The binder covers a patch of an ester cyclase from Luteolibacter where a loop rich in proline and glycine runs beside hydrophobic helix residues and a few charged side chains. It is a nanobody, numbered here sequentially along its chain, as is the target. The structures are all models, and every statement about binding is a prediction drawn from a computed interface, not a measurement.

Target sequence: MSIRTPSEVGRLWFGDMWNKRDTDLLRELMAPDATGIFEGGRTMTGPDDFIAFQREFLEAVPDLKVELLKSVSEGDEICVHWRGTGNHCGPGLGCPPSNKDIEFEGVTWLTVKNGQIVAGQDFWNQGGLMQHVGAV

Starting nanobody, the first baseline: EVQLVESGGGLVQPGGSLRLSCAASGYTFSDLIMGWYRQAPGKGREFVAAIYTDGRTKYADSVKGRFTISRDNSKNTVYLQMNSLRAEDTAVYYCAAFPPNRLFGPYWGQGTQVTVSS

Predicted starting complex, target first:
């Protein structure tokens, strides 16, 4: 059986993993000791931390859709430009529900070894999203 | 970490009034957006009211005109004045705090029971 490439991992992560809420796939794609840094400095270790983050985000935006717009990879590294869309009808994003439609984009840098994410960091306009929903 | 302690719940007859309080600690209170949510048996937690750091307020349609949220930054406390209570207002009421450094979920209190029954 072939090992997933960084491009395949990125496509599944910013596709079926998020859009089908597929936590089994999340555990396949992420190493148990993987580290991540979100915009704003929140850090994560391993799949359980990411599942908790995903649950919190989906509570705020239950209809979230993620679209992979572009990616480039070299060796063990992949950089993904993505777009998220949905409606802020739950608590989160720094405030009570705004009921506003949201659209936001970002870039996530991943290191992928043996078909699994071992490190990642995302860069996105968190402050702009918070202003749009009225948190700031 | 923000700690939230609700109080003021109880049993009240329809048409009656209650005032809930929520004391917050562990963060600069004037920087917190504060809110109230409620959960009736067998239902999900639903939005009731919020008060922003600039004093703006929001209310669920079901409570507008009957409930008033307010805050006292000197006491690190948010209040919910509930007037003209109805049976459908029966629920556990939860305080929520939204600090600016926590994007995804609010902090929640433990809840206080409000029961409206004749």
């Amino acid at each position: 059986m072939s090992i997933r490439t960084p491009s395949e991992v990125g496509r599944l992560w910013f596709g079926d993993m998020w859009n089908k809420r597929d936590t089994d796939l999340l555990r396949e794609l992420m190493a148990p000791d993987a580290t991540g840094i979100f915009e704003g400095g929140r850090t994560m270790t391993g799949p359980d931390d990411f599942i908790a983050f995903q649950r919190e985000f989906l509570e705020a935006v239950p209809d979230l859709k993620v679209e992979l717009l572009k990616s480039v990879s070299e060796g063990d590294e992949i950089c993904v430009h993505w777009r998220g869309t949905g409606n802020h009808c739950g608590p989160g994003l720094g405030c009570p529900p705004s009921n506003k439609d949201i659209e936001f984009e970002g870039v996530t840098w991943l290191t992928v070894k043996n078909g699994q994410i071992v490190a990642g960091q995302d860069f996105w306009n968190q402050g702009g999203l918070m202003q749009h929903v009225g948190a700031v | 970490e923000v700690q939230l302690v609700e109080s003021g719940g109880g049993l009240v007859q329809p048409g009656g009034s209650l005032r809930l309080s929520c004391a917050a600690s562990g963060y600069t209170f004037s920087d917190l957006i504060m809110g109230w949510y409620r959960q009736a048996p067998g239902k999900g937690r639903e939005f009731v009211a919020a008060i922003y750091t600039d004093g703006r307020t929001k209310y669920a349609d079901s409570v507008k005109g009957r409930f008033t949220i307010s805050r006292d930054n000197s006491k690190n406390t948010v209040y919910l004045q509930m007037n003209s209570l109805r049976a459908e207002d029966t629920a556990v009421y939860y305080c929520a705090a939204f600090p600016p450094n926590r994007l995804f979920g609010p902090y929640w209190g433990q809840g206080t029971q409000v029961t409206v029954s004749s």

The first variant, Y52M in CDR2, is predicted to bind worse. The tyrosine only grazes the target's Cys95, Pro96 and Gly134, yet with methionine the nanobody has no reliable placement. Such light contacts do not explain the loss.

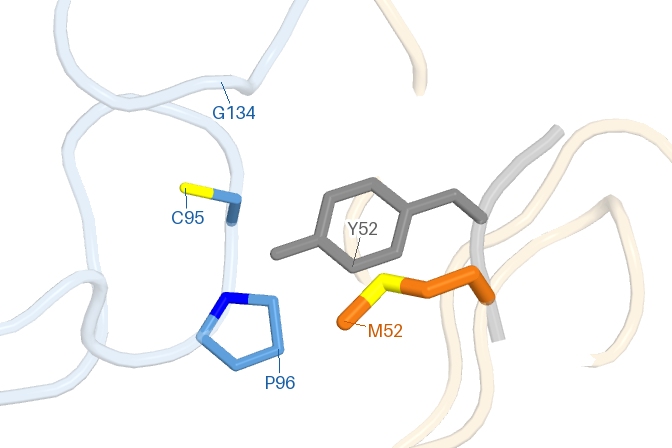
Y52M, with the old side chain in gray, the new one in orange, and target residues Cys95, Pro96 and Gly134 in blue. Dashes in these pictures mark polar contacts in a single prediction; only those that persist from model to model count as bonds in the text.

L103R in CDR3 leaves predicted binding about the same. Leucine lies against target Leu93, Trp124, Gln126 and Met130, and its backbone hydrogen-bonds to Leu93 and Gly94. Arginine instead takes over the salt bridge from binder Arg102 to target Glu56, while binder Phe104 moves onto Leu93 and Gln126. This exchange of roles may offset the lost contacts, and the baseline keeps leucine.

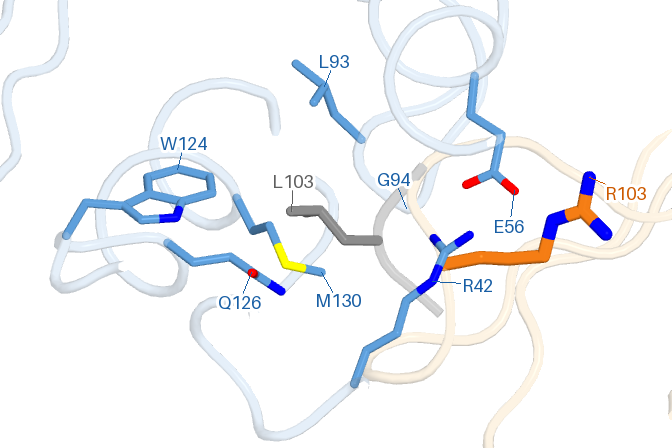
L103R among target Glu56, Leu93, Trp124, Gln126 and Met130.

R56S also makes no real predicted difference and is dropped. This CDR2 arginine just brushes target Gly134, and serine has no lasting contact, so there was probably little to lose.

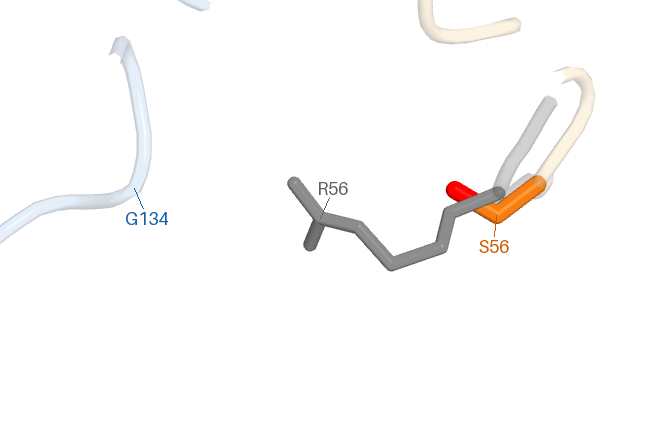
R56S beside target Gly134.

F98H is predicted to bind much more tightly and becomes the baseline. Like phenylalanine, histidine at this CDR3 position rests on target Pro91, Gly94, Cys95 and Pro96, but it adds a hydrogen bond to the Cys95 backbone. A flat ring with polar nitrogens plausibly suits a loop offering both proline surfaces and accessible backbone. Elsewhere, binder Tyr52 settles onto target Pro96, and binder Arg102 approaches the similarly charged target Arg42.

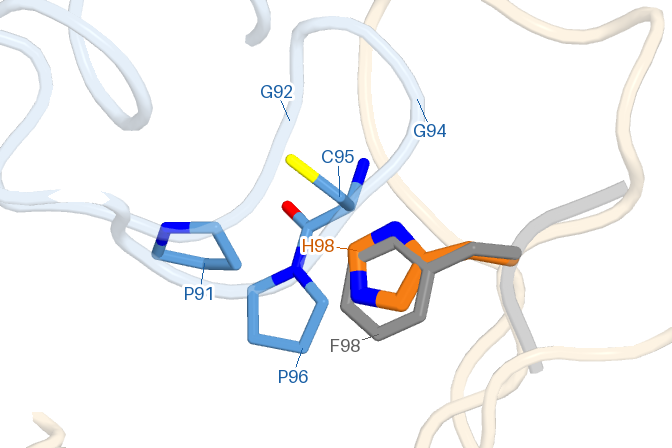
F98H against target Pro91, Gly94, Cys95 and Pro96.

Against the new baseline, R56S/P100F/L103Q is expected to be roughly neutral, so it is not kept. Binder Phe100 gains packing on target Met130 and Val136, while Ser56 makes no steady contact. Binder Gln103 gives up leucine's packing and backbone bonds, and Arg102 trades its salt bridge for contact with target Gly41 and Arg42. Gains and losses may cancel.

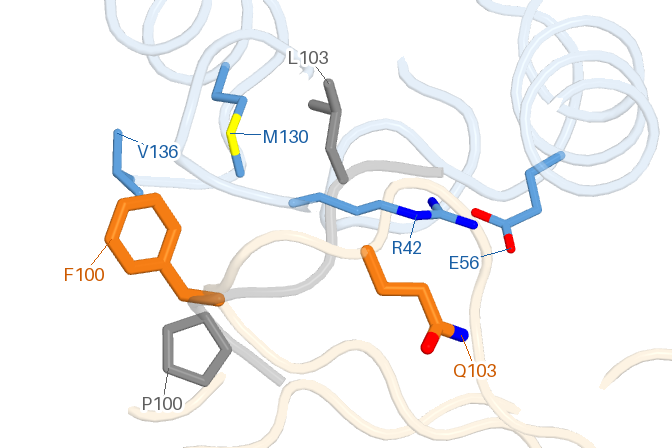
L103Q and P100F near target Arg42, Glu56, Met130 and Val136, with the old binder laid onto the new pose.

I33V/F104N/G105H is predicted to bind far worse. Valine in CDR1 still meets target Pro96, and binder His105 leans on target Glu56. At binder position 104, asparagine reaches target Phe53 and Phe57 but loses Trp124. A small amide is a likely mismatch for these aromatic rings, although replacing the flexible glycine could also contribute.

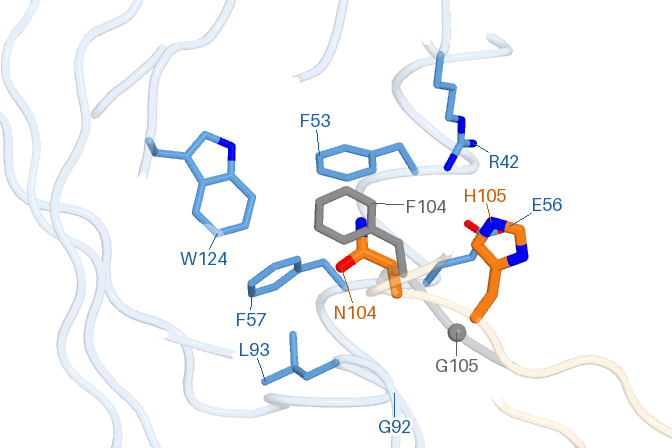
F104N and G105H with target Phe53, Glu56, Phe57 and Trp124.

H98F/R102D/F104Y is expected to hurt badly, and no dependable complex emerges. The changes remove the histidine that bonds to target Cys95, put an acid where arginine paired with target Glu56, and add a hydroxyl to a ring in hydrophobic surroundings. Their individual effects cannot be separated.

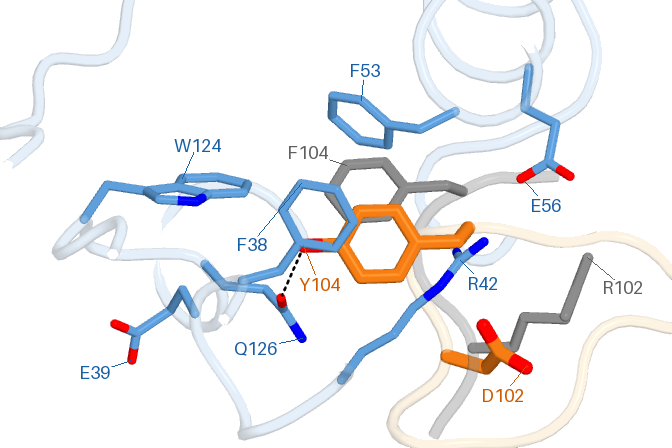
F104Y and R102D near target Glu39, Arg42, Phe53 and Glu56.

With I33Q/Y52W/F104N, predicted binding is much weaker. Binder Gln33 and Trp52 both keep contact with target Pro96, and the glutamine hydrogen-bonds to the backbone of target Ala135. Binder Asn104 bonds to target Arg42 and retains Phe53, but loses Phe57 and Trp124. The new hydrogen bonds apparently do not compensate. F104N is again a suspect, though it is not tested alone.

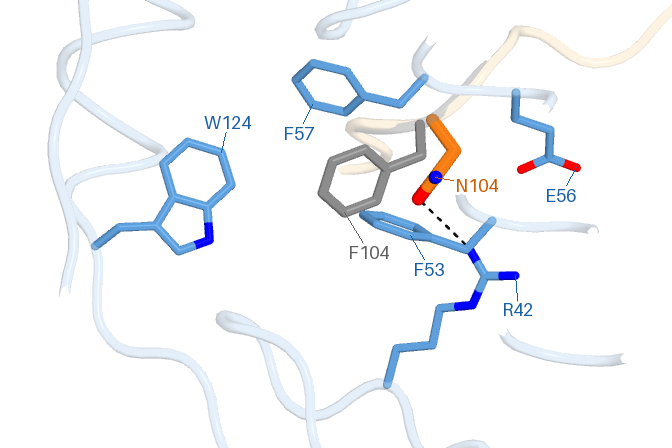
F104N among target Arg42, Phe53, Phe57 and Trp124.

P106A is predicted to bind about as well as the baseline, which stays. The CDR3 proline's packing on target Pro91 disappears, as does the salt bridge between binder Arg102 and target Glu56. Neither seems essential here.

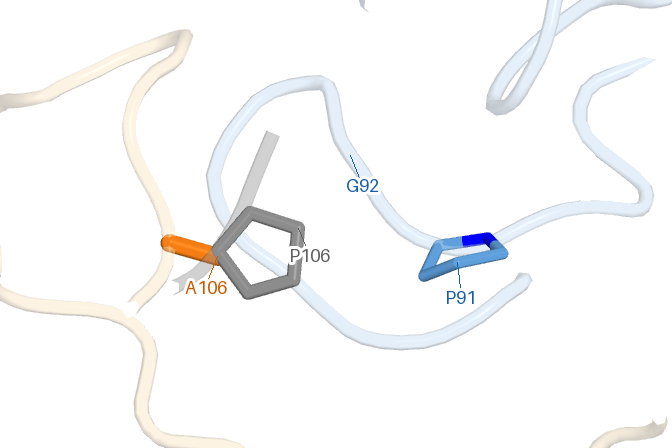
P106A beside target Pro91 and Gly92.

For L103Y, the prediction is again essentially unchanged, and leucine remains. Tyrosine covers the same target residues, Leu93, Trp124, Gln126 and Met130, losing the backbone bond to Gly94 but gaining a hydrogen bond to Gln126. The site appears to accept a larger side chain without rewarding it.

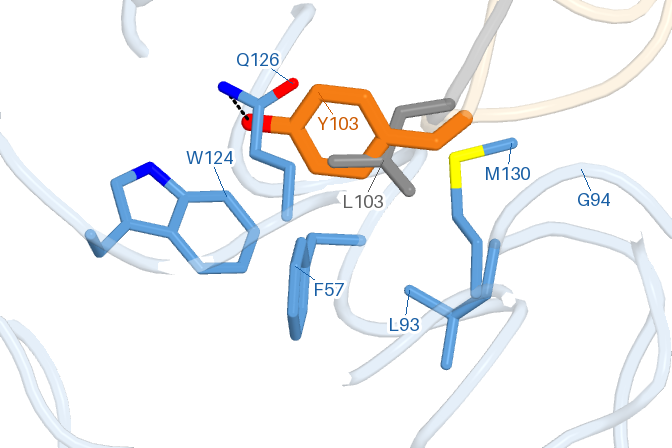
L103Y against target Leu93, Trp124, Gln126 and Met130.

H98L/P100K/G105D is predicted to bind far more weakly, with no trustworthy pose to inspect. Leucine cannot reproduce histidine's side-chain bond to target Cys95. Lysine brings charge to a position near target Met130, and aspartate replaces a glycine close to the acidic target Glu56. Any of these could be costly.

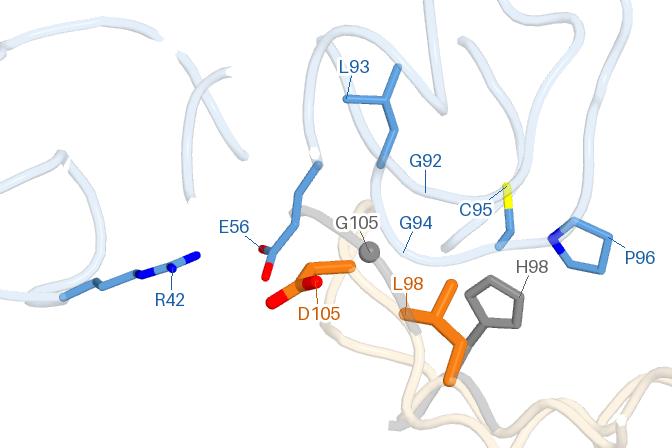
H98L and G105D near target Glu56, Gly94, Cys95 and Pro96, with the variant laid onto the earlier design's pose.

I33M/L103E/G105P is also expected to hurt greatly, and its placement is uncertain. Methionine replaces the isoleucine on target Pro96, glutamate replaces a leucine in a largely hydrophobic site, and proline restricts the CDR3 backbone. Since position 103 tolerates arginine and glutamine, polarity alone is a poor explanation. The negative charge or the proline is a more plausible cause.

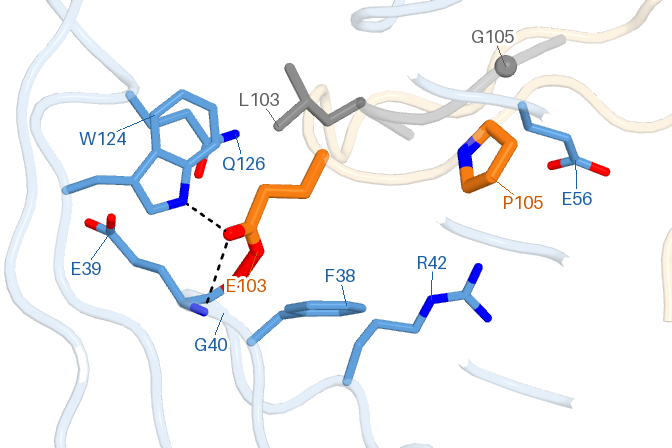
L103E and G105P with target Glu39, Arg42, Glu56 and Trp124.

Predicted binding is far worse for R56Y/H98R/F104Y, which likewise yields no convincing complex. The tyrosine at 56 replaces a peripheral residue, but a long, charged arginine may fit the target's proline loop poorly compared with histidine. The extra hydroxyl at 104 may also be unwelcome near target Phe53, Phe57 and Trp124.

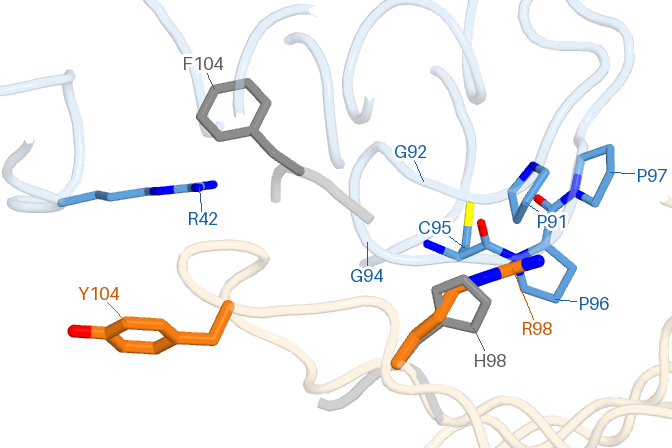
F104Y and H98R near target Arg42, Pro91, Cys95 and Pro96, with the variant laid onto the earlier design's pose.

P99I/N101T/F104M is expected to help, and all three changes join His98 in the baseline. Binder positions 99 and 101 previously had no steady contacts. Now isoleucine skims target Gly94, and threonine lightly touches target Glu39, Gln126, Met130 and Val136. Methionine keeps target Phe53 and adds Glu56, leaving Phe57 and Trp124 to binder Leu103.

Neighboring residues adjust too: binder Pro100 meets target Ala135, and binder Arg102 swaps its salt bridge for a backbone bond to target Gly94. The gain may come from CDR3 seating differently as a whole, and no single change can take the credit.

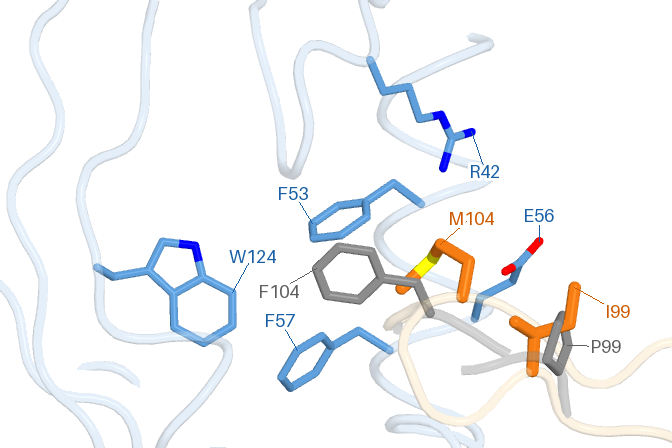
F104M and P99I with target Phe53, Glu56, Phe57 and Trp124.

G105N, made on this baseline, is predicted to bind worse. Glycine's backbone hydrogen-bonds to target Glu56, whereas asparagine loses that bond and only skirts Glu56, Pro91 and Gly92. Glycine probably permits a loop shape that is harder to hold with a side chain.

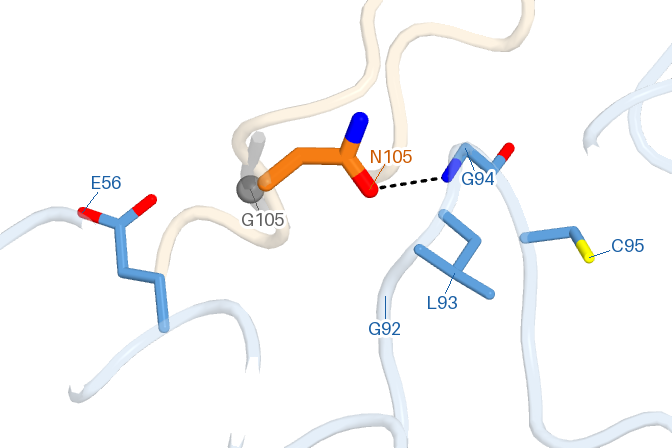
G105N near target Glu56, Gly92 and Leu93.

L103T has little predicted effect and is not carried forward. Threonine keeps the backbone bonds to target Glu39 and Leu93, along with packing on Leu93, Trp124, Gln126 and Met130. It no longer reaches target Phe53 and Phe57, but a new side-chain hydrogen bond to Glu39 may balance that.

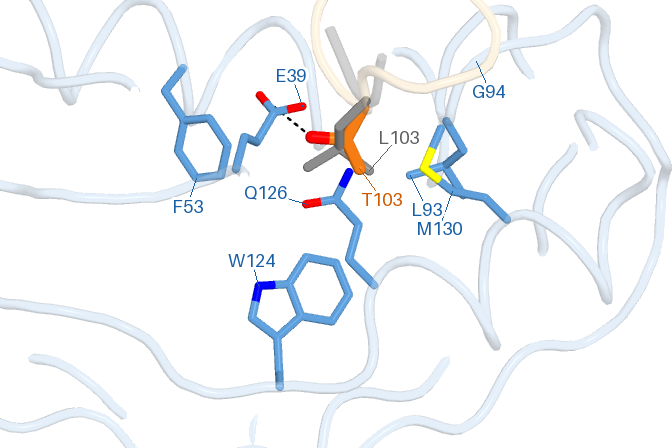
L103T among target Glu39, Phe53, Leu93, Trp124 and Gln126.

The best design overall carries F98H/P99I/N101T/F104M. It has a confidently modeled interface and is predicted to bind far better than the starting nanobody.

Final sequence: EVQLVESGGGLVQPGGSLRLSCAASGYTFSDLIMGWYRQAPGKGREFVAAIYTDGRTKYADSVKGRFTISRDNSKNTVYLQMNSLRAEDTAVYYCAAHIPTRLMGPYWGQGTQVTVSS

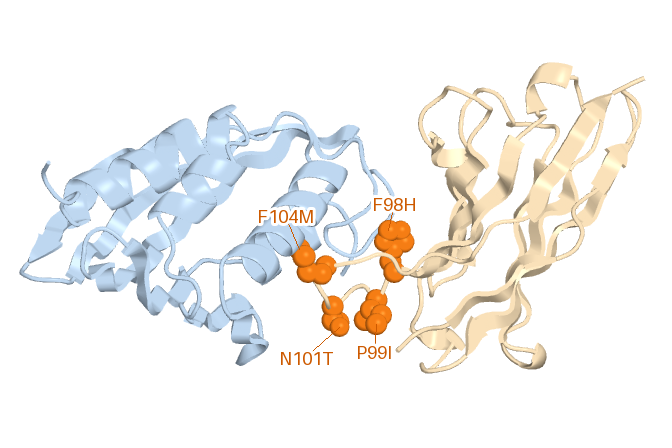
The whole final complex, with the target in pale blue, the binder in pale orange, and side chains that differ from the start as orange spheres.

The predictions favor a binder that wraps the target's Pro91 to Pro97 loop in nonpolar and aromatic side chains, here Ile33, Tyr37, Phe47, Ala50, Tyr52 and Trp108. The clearest preference is histidine at binder position 98, which both packs against that loop and hydrogen-bonds to its backbone.

Next to the loop, the target surface around Phe53, Phe57, Leu93 and Trp124 is covered by binder positions 103 and 104. Leucine suits 103, although quite different residues do about as well. At 104 the models favor a hydrophobic side chain, with methionine alongside Ile99 and Thr101 the best combination tried, and at 105 they favor glycine. The salt bridge to target Glu56 appears dispensable.

On these predictions, avoid methionine at binder position 52, a side chain at 105, and replacing His98. Be wary also of asparagine or tyrosine at 104 and acidic residues at 102 or 103, though the evidence against those comes only from combined changes.